Client: An aspartate stands out at this site, a negative charge flanked by leucines at the start of a strand. It belongs to our target, inosine-5'-monophosphate dehydrogenase from Pseudomonadota.

Target: MNIQQVVENRKRDVPKISLTDNVHETVRLFSRNSYKAAVVVDENQALCGIVTEHDLVRCLGDDGEQAKRASVEDIMTLDLVVCTPSTSVQEAMRLMSEHKVHHLPVVDESGHMRGFVSMMEVMVSFVEST

Starting minibinder: MRPRRRAPAELRAALYRFAAELYPDLKERPEGDAEVFITERGYAQVRVPSPNDPNSSSYYIVRLRDFRRRRRRRRRQ

Here is the predicted structure of the unmutated complex.
Amino acid sequence: MNIQQVVENRKRDVPKISLTDNVHETVRLFSRNSYKAAVVVDENQALCGIVTEHDLVRCLGDDGEQAKRASVEDIMTLDLVVCTPSTSVQEAMRLMSEHKVHHLPVVDESGHMRGFVSMMEVMVSFVEST
Amino acid sequence: MRPRRRAPAELRAALYRFAAELYPDLKERPEGDAEVFITERGYAQVRVPSPNDPNSSSYYIVRLRDFRRRRRRRRRQ
């Protein structure tokens, strides 16, 4: 089983935010949609970074009211672990455990976003396939 | 439109080295396998395959405005 199958079985919107969004808008989006993380993209859907709840909490804790006006590009994580549609479920779980991350962006060789998968989603897909 | 393009050959090594200054763990990765891409909004993506799986990669993302500012200071020296 590979990540392409996980993404195809989900057939849902990737949690995405725009590079130009601010923290205030992002917190509301996370709250309304119960996101734990989202990919940050530009207008061509190029991967620019990711934002997690941890990033948002850190920003609000450090900067208070000024944090609301900060842009996502100022707080996002830029050193990422990324997988492809061909990545196996077992390897995706290993990567997330080794790098201590809970989500993986899925990007094909052309640079197109194919998905954004969580550890839970990968684990559930693996269990249901066995 | 494509989300990214390969960095011009004359800039590839400079972008890689700039990323390695920001992300020291990049120096522990195979430089020869690194690919460098540029996005429309002025980001560079330094993509390095994972040591144990060619189907996954690490990305190290830098802002081109920071890279250009760094190069201007080096030209003065």

Consultant: That is target Asp79, and a binder strand pairs with the backbone around it. All structures here are computed, so every effect on binding is a prediction. Each mutant is compared with the parent sequence, the best binder so far.

Client: Binder Ile61 rests against target Cys48 and Leu78, with a backbone hydrogen bond to Leu78. What does Ile61Val do?

Consultant: Predicted affinity decreases. No reliable pose emerges; valine, one carbon shorter, may underfill this hydrophobic patch.

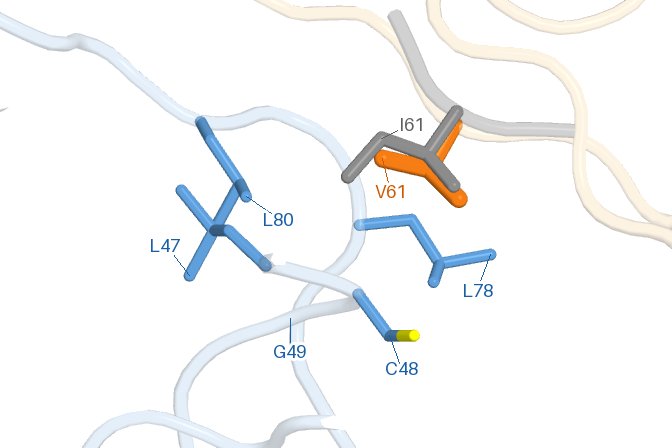
Ile61Val near target Cys48 and Leu78, with the old side chain gray, the new one orange and target residues blue. Dashes in these pictures mark polar contacts in a single prediction; the text follows the consensus of the predictions, so the two can differ.

Client: And Thr39Met, where threonine touches target Ala46?

Consultant: Computed binding goes down. The binder's placement becomes uncertain, perhaps because methionine is too long for this spot.

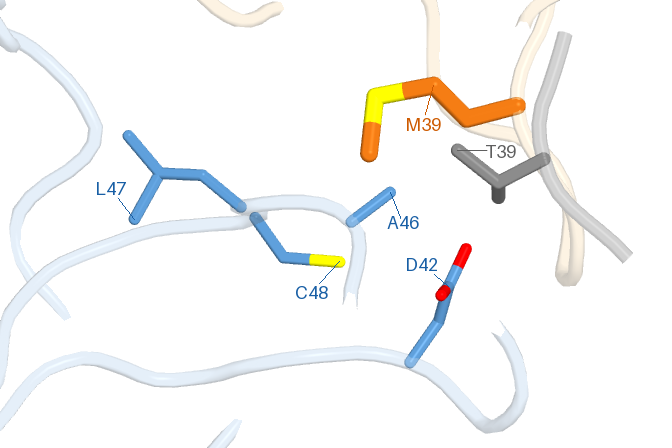
Thr39Met beside target Ala46.

Client: Glu40 only grazes target Asp42 and Asn44. How about Glu40Pro?

Consultant: That mutant is far less likely to bind, by the model. It has no dependable pose. Proline restricts the backbone and could distort the loop carrying binder Arg41.

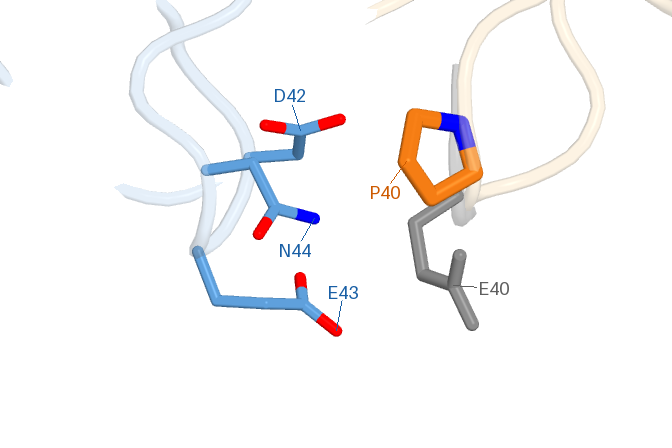
Glu40Pro near target Asp42, Glu43 and Asn44.

Client: What about Asn52Arg? The asparagine brushes target Arg94.

Consultant: Predicted affinity increases, and this becomes the parent sequence. The new arginine sits near a like charge, target Arg94, which cannot explain the gain. Added contacts elsewhere may contribute: binder Asn55 with target Thr87, and binder Tyr59 with target Leu47.

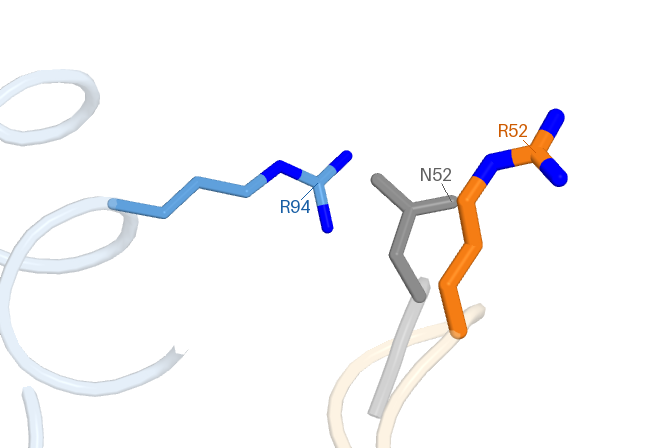
Asn52Arg near target Arg94.

Client: Take Asn55Leu with Tyr60Asn. Asn55 hydrogen-bonds to target Thr84 and Thr87 and touches Ser86; Tyr60 leans on target Asp79.

Consultant: Computed binding goes down. Leu55 keeps only target Ser86, and Asn60 hardly reaches target Leu78 and Asp79. Either loss could be responsible.

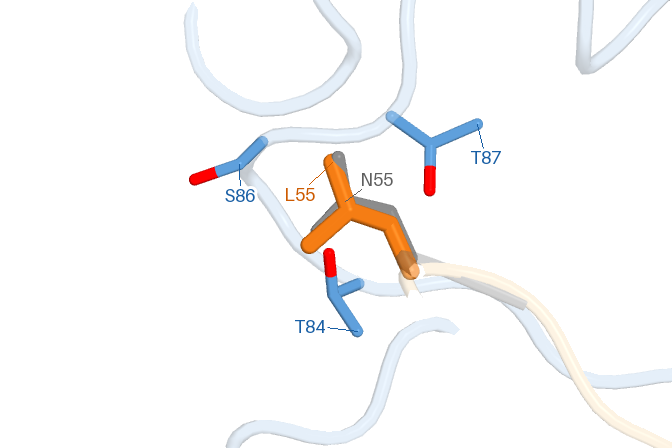
Asn55Leu beside target Thr84, Ser86 and Thr87.

Client: Ser58 lightly touches target Leu80. What happens with Ser58Asp?

Consultant: Predicted affinity decreases sharply. Aspartate merely skims target Leu80, Val81 and His99, and binder Asn55 loses its packing with target Thr87. Repulsion from target Asp79 is a plausible cause.

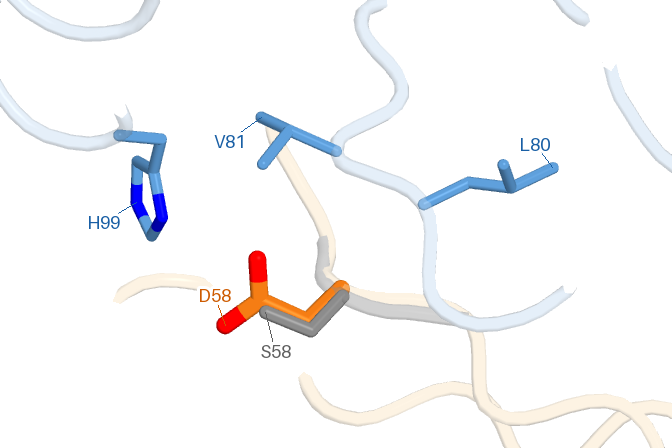
Ser58Asp near target Leu80, Val81 and His99.

Client: Tyr43 lies against target Leu19 and Met76 and hydrogen-bonds to Glu73. How does Tyr43His fare?

Consultant: By the model, it is much less likely to bind. Histidine makes only faint contact with target Cys48 and Leu78, and binder Tyr60 leaves target Asp79. A small polar ring probably suits this hydrophobic patch poorly.

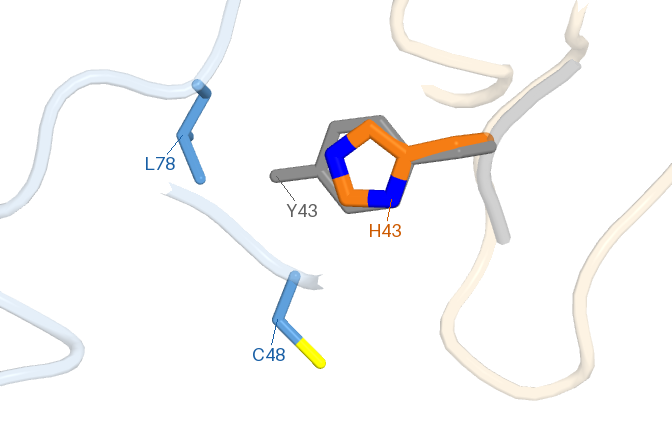
Tyr43His near target Cys48 and Leu78, with the old binder laid onto the new pose.

Client: And Pro3Leu? Proline nestles against target Asn44, Ala46, Gly111 and His112.

Consultant: Computed binding goes down. Leucine retains only target Gly111 and His112, suggesting that the compact ring fits better between these loops.

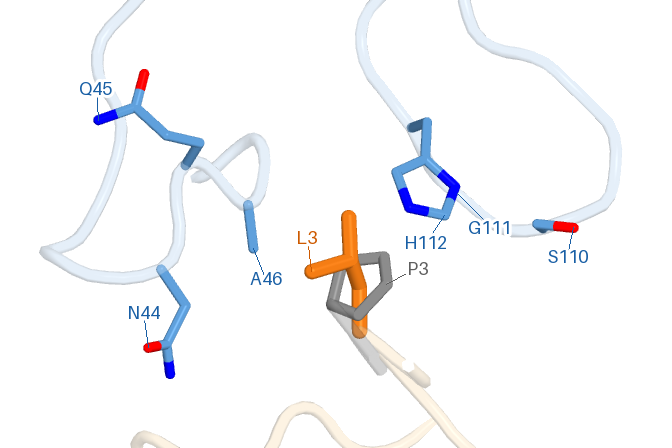
Pro3Leu among target Asn44, Ala46, Gly111 and His112.

Client: What about Tyr43Trp, replacing the tyrosine that contacts target Leu19, Met76 and Glu73?

Consultant: Predicted affinity decreases greatly. No convincing pose forms; the double ring may be too bulky.

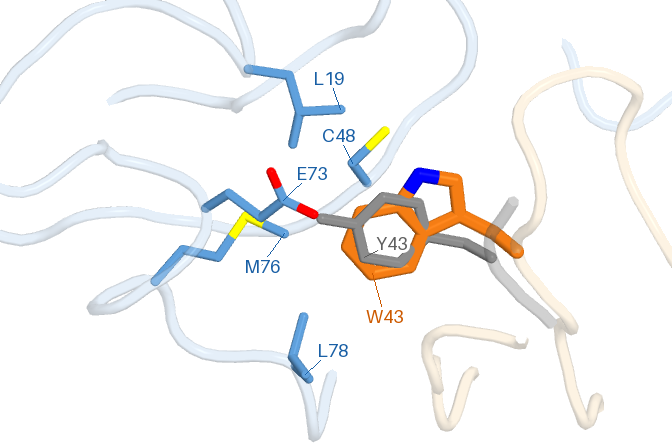
Tyr43Trp near target Leu19, Glu73 and Met76.

Client: Consider Arg2Leu plus Arg47His. Arg2 grazes target Asn44, and Arg47 forms a salt bridge with target Glu109.

Consultant: The model rates it less likely to bind. Leu2 brushes target Ser110 and His112, His47 has no lasting contact, and binder Asn55 loses packing with target Ser86 and Thr87. The missing salt bridge may matter, but neither mutation is isolated.

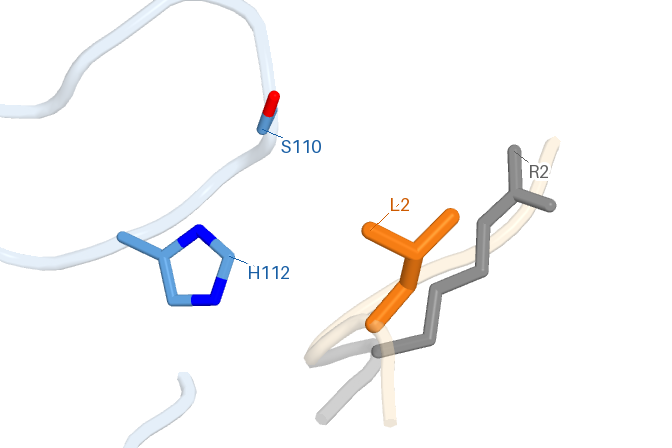
Arg2Leu near target Ser110 and His112.

Client: And Arg4Lys with Ser58Ala? Arg4 hydrogen-bonds to target Glu109's backbone and touches Gly111; Ser58 skims target Leu80.

Consultant: Computed binding goes down steeply. The pose is unresolved. Lysine keeps the charge but lacks arginine's broad hydrogen-bonding tip, though the alanine could also contribute.

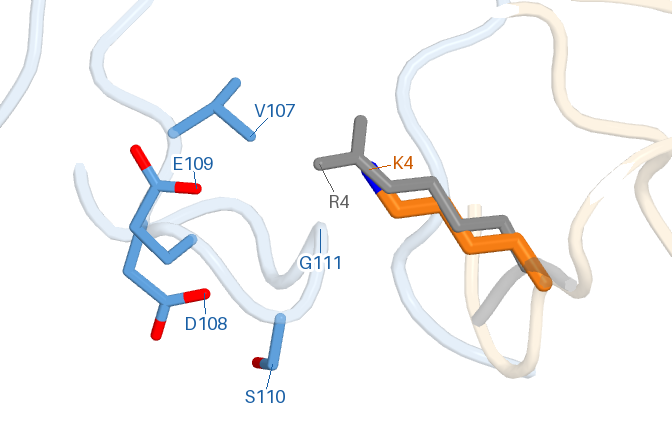
Arg4Lys near target Glu109 and Gly111, with the mutant laid onto the earlier design's pose.

Client: How about Asp53Ser with Ser58Arg? Asp53 presses against a like charge, target Glu91, while Ser58 hardly touches target Leu80.

Consultant: This one is more likely to bind, by the model, and becomes the parent sequence. Arg58 forms a salt bridge with target Asp79, rests on Val81 and hydrogen-bonds to His99. Ser53 grazes target Glu91 and Leu95. Better charge matching at either position may explain the gain, although binder Asp25 now lies near target Asp79.

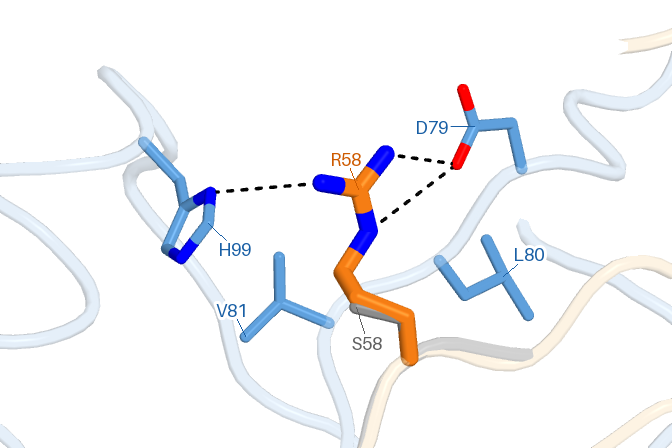
Ser58Arg among target Asp79, Val81 and His99.

Client: Take Arg41Glu with Tyr59Pro. Arg41 touches target Leu19 and Asp42 and forms a salt bridge with Glu43. Tyr59 covers target Leu47 and Val82 and pairs with Leu80's backbone.

Consultant: Predicted affinity decreases drastically. No trustworthy pose remains. Either mutation could be responsible: glutamate would face an acidic loop, and proline lacks the backbone NH used in strand pairing.

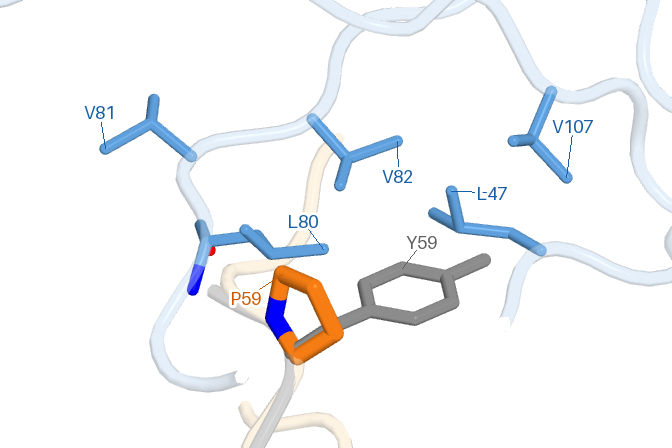
Tyr59Pro near target Leu47, Leu80 and Val82, with the mutant laid onto the earlier design's pose.

Client: What of Tyr23Arg with Arg65Tyr? Tyr23 touches target Asp79, and Arg65 forms a salt bridge with target Glu73.

Consultant: Computed binding goes down. Arg23 gains a salt bridge with target Asp79, but Tyr65 finds no stable partner. Binder Pro3 loses target Ala46, Gly111 and His112, while binder Met1 and Glu40 pick up contacts. The losses apparently outweigh the gains.

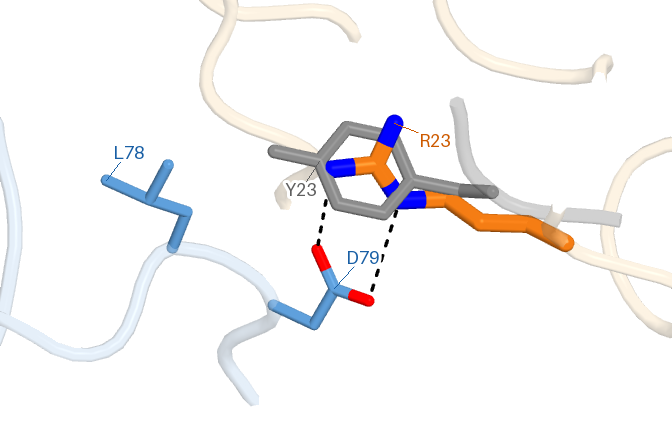
Tyr23Arg near target Leu78 and Asp79.

Client: And Arg4Lys with Asn55Tyr? Arg4 holds target Glu109's backbone and touches Gly111; Asn55 contacts target Thr84, Ser86 and Thr87.

Consultant: It is far less likely to bind, by the model. Tyr55 preserves the asparagine's contacts, whose hydrogen bonds use the backbone. Lys4 loses its hydrogen bond, and binder Arg47 loses its salt bridge to target Glu109. Suspicion falls on lysine, though it never appears alone.

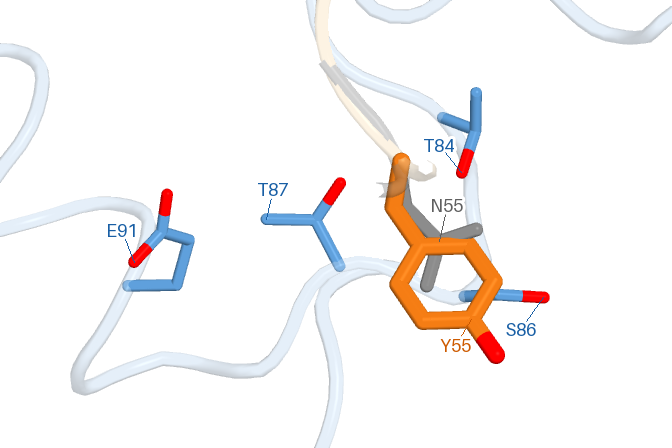
Asn55Tyr beside target Thr84, Ser86 and Thr87.

Client: How about Tyr43Leu with Ser56Ala? Tyr43 touches target Leu19, Met76 and Glu73, hydrogen-bonding to the glutamate; Ser56 meets target Leu95.

Consultant: Predicted affinity increases, giving a new parent sequence. Leu43 settles against target Leu19 and Cys48, Ala56 stays on target Leu95, and binder Ser53 gains a hydrogen bond to target Arg94. Leucine may fit where histidine is too polar and tryptophan too large, but alanine also suits its hydrophobic neighbor, so either could deserve the credit.

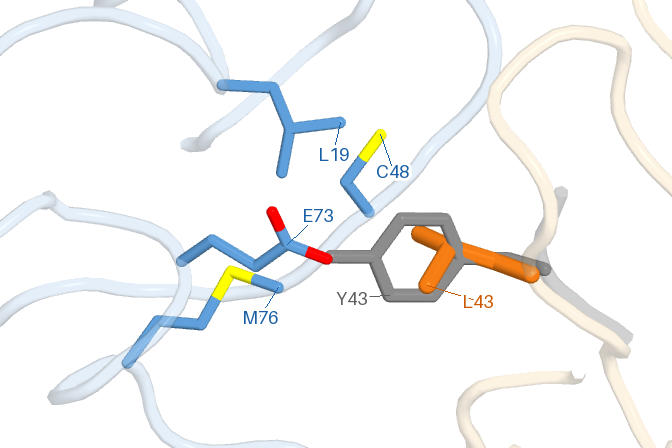
Tyr43Leu among target Leu19, Cys48, Glu73 and Met76.

Client: Binder Asp25 sits near target Asp79, a like charge. What does Asp25Asn do?

Consultant: Computed binding is essentially unchanged, so the parent sequence stays. Asparagine makes no persistent contact, and the repulsion it removes is probably weak.

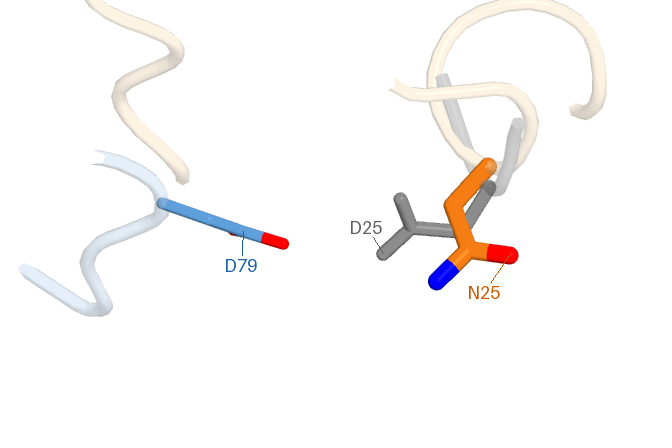
Asp25Asn near target Asp79.

Client: Which design comes out best?

Consultant: The one carrying Tyr43Leu, Asn52Arg, Asp53Ser, Ser56Ala and Ser58Arg. It has a confidently modeled interface and is far more likely to bind than the start, by the model.

Final sequence: MRPRRRAPAELRAALYRFAAELYPDLKERPEGDAEVFITERGLAQVRVPSPRSPNASRYYIVRLRDFRRRRRRRRRQ

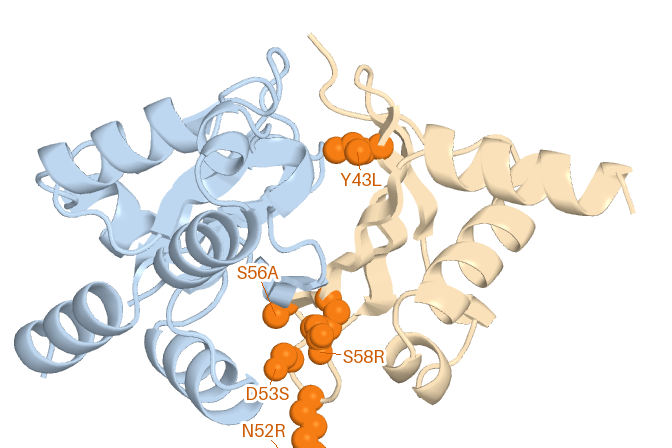
The final complex, with the target pale blue, the binder pale orange and side chains that differ from the start as orange spheres.

Client: What does this target want from a binder?

Consultant: The predictions favor a strand whose residues 57, 59 and 61 pair with the backbone of target Val82, Leu80 and Leu78, extended by backbone bonds from binder position 55 to target Thr84 and Thr87. They favor hydrophobic side chains alongside: binder Ile61 and Leu43 around target Cys48, Tyr59 over target Leu47 and Val82, and Ala56 against target Leu95.

Around that core, the favored binder offers Arg58 to target Asp79, Arg41 to target Glu43, Arg63 to target Glu73 and Arg4 to target Glu109's backbone. It keeps compact Pro3 and Thr39 by target Ala46, and neutral Ser53 by target Glu91. Several of these preferences rest on paired mutations or contacts alone.

In the binder, the predictions argue against aspartate at 58, histidine or tryptophan at 43, valine at 61, methionine at 39, leucine at 3 and proline at 40. Less certainly, they disfavor lysine at 4, glutamate at 41 and proline within the pairing strand.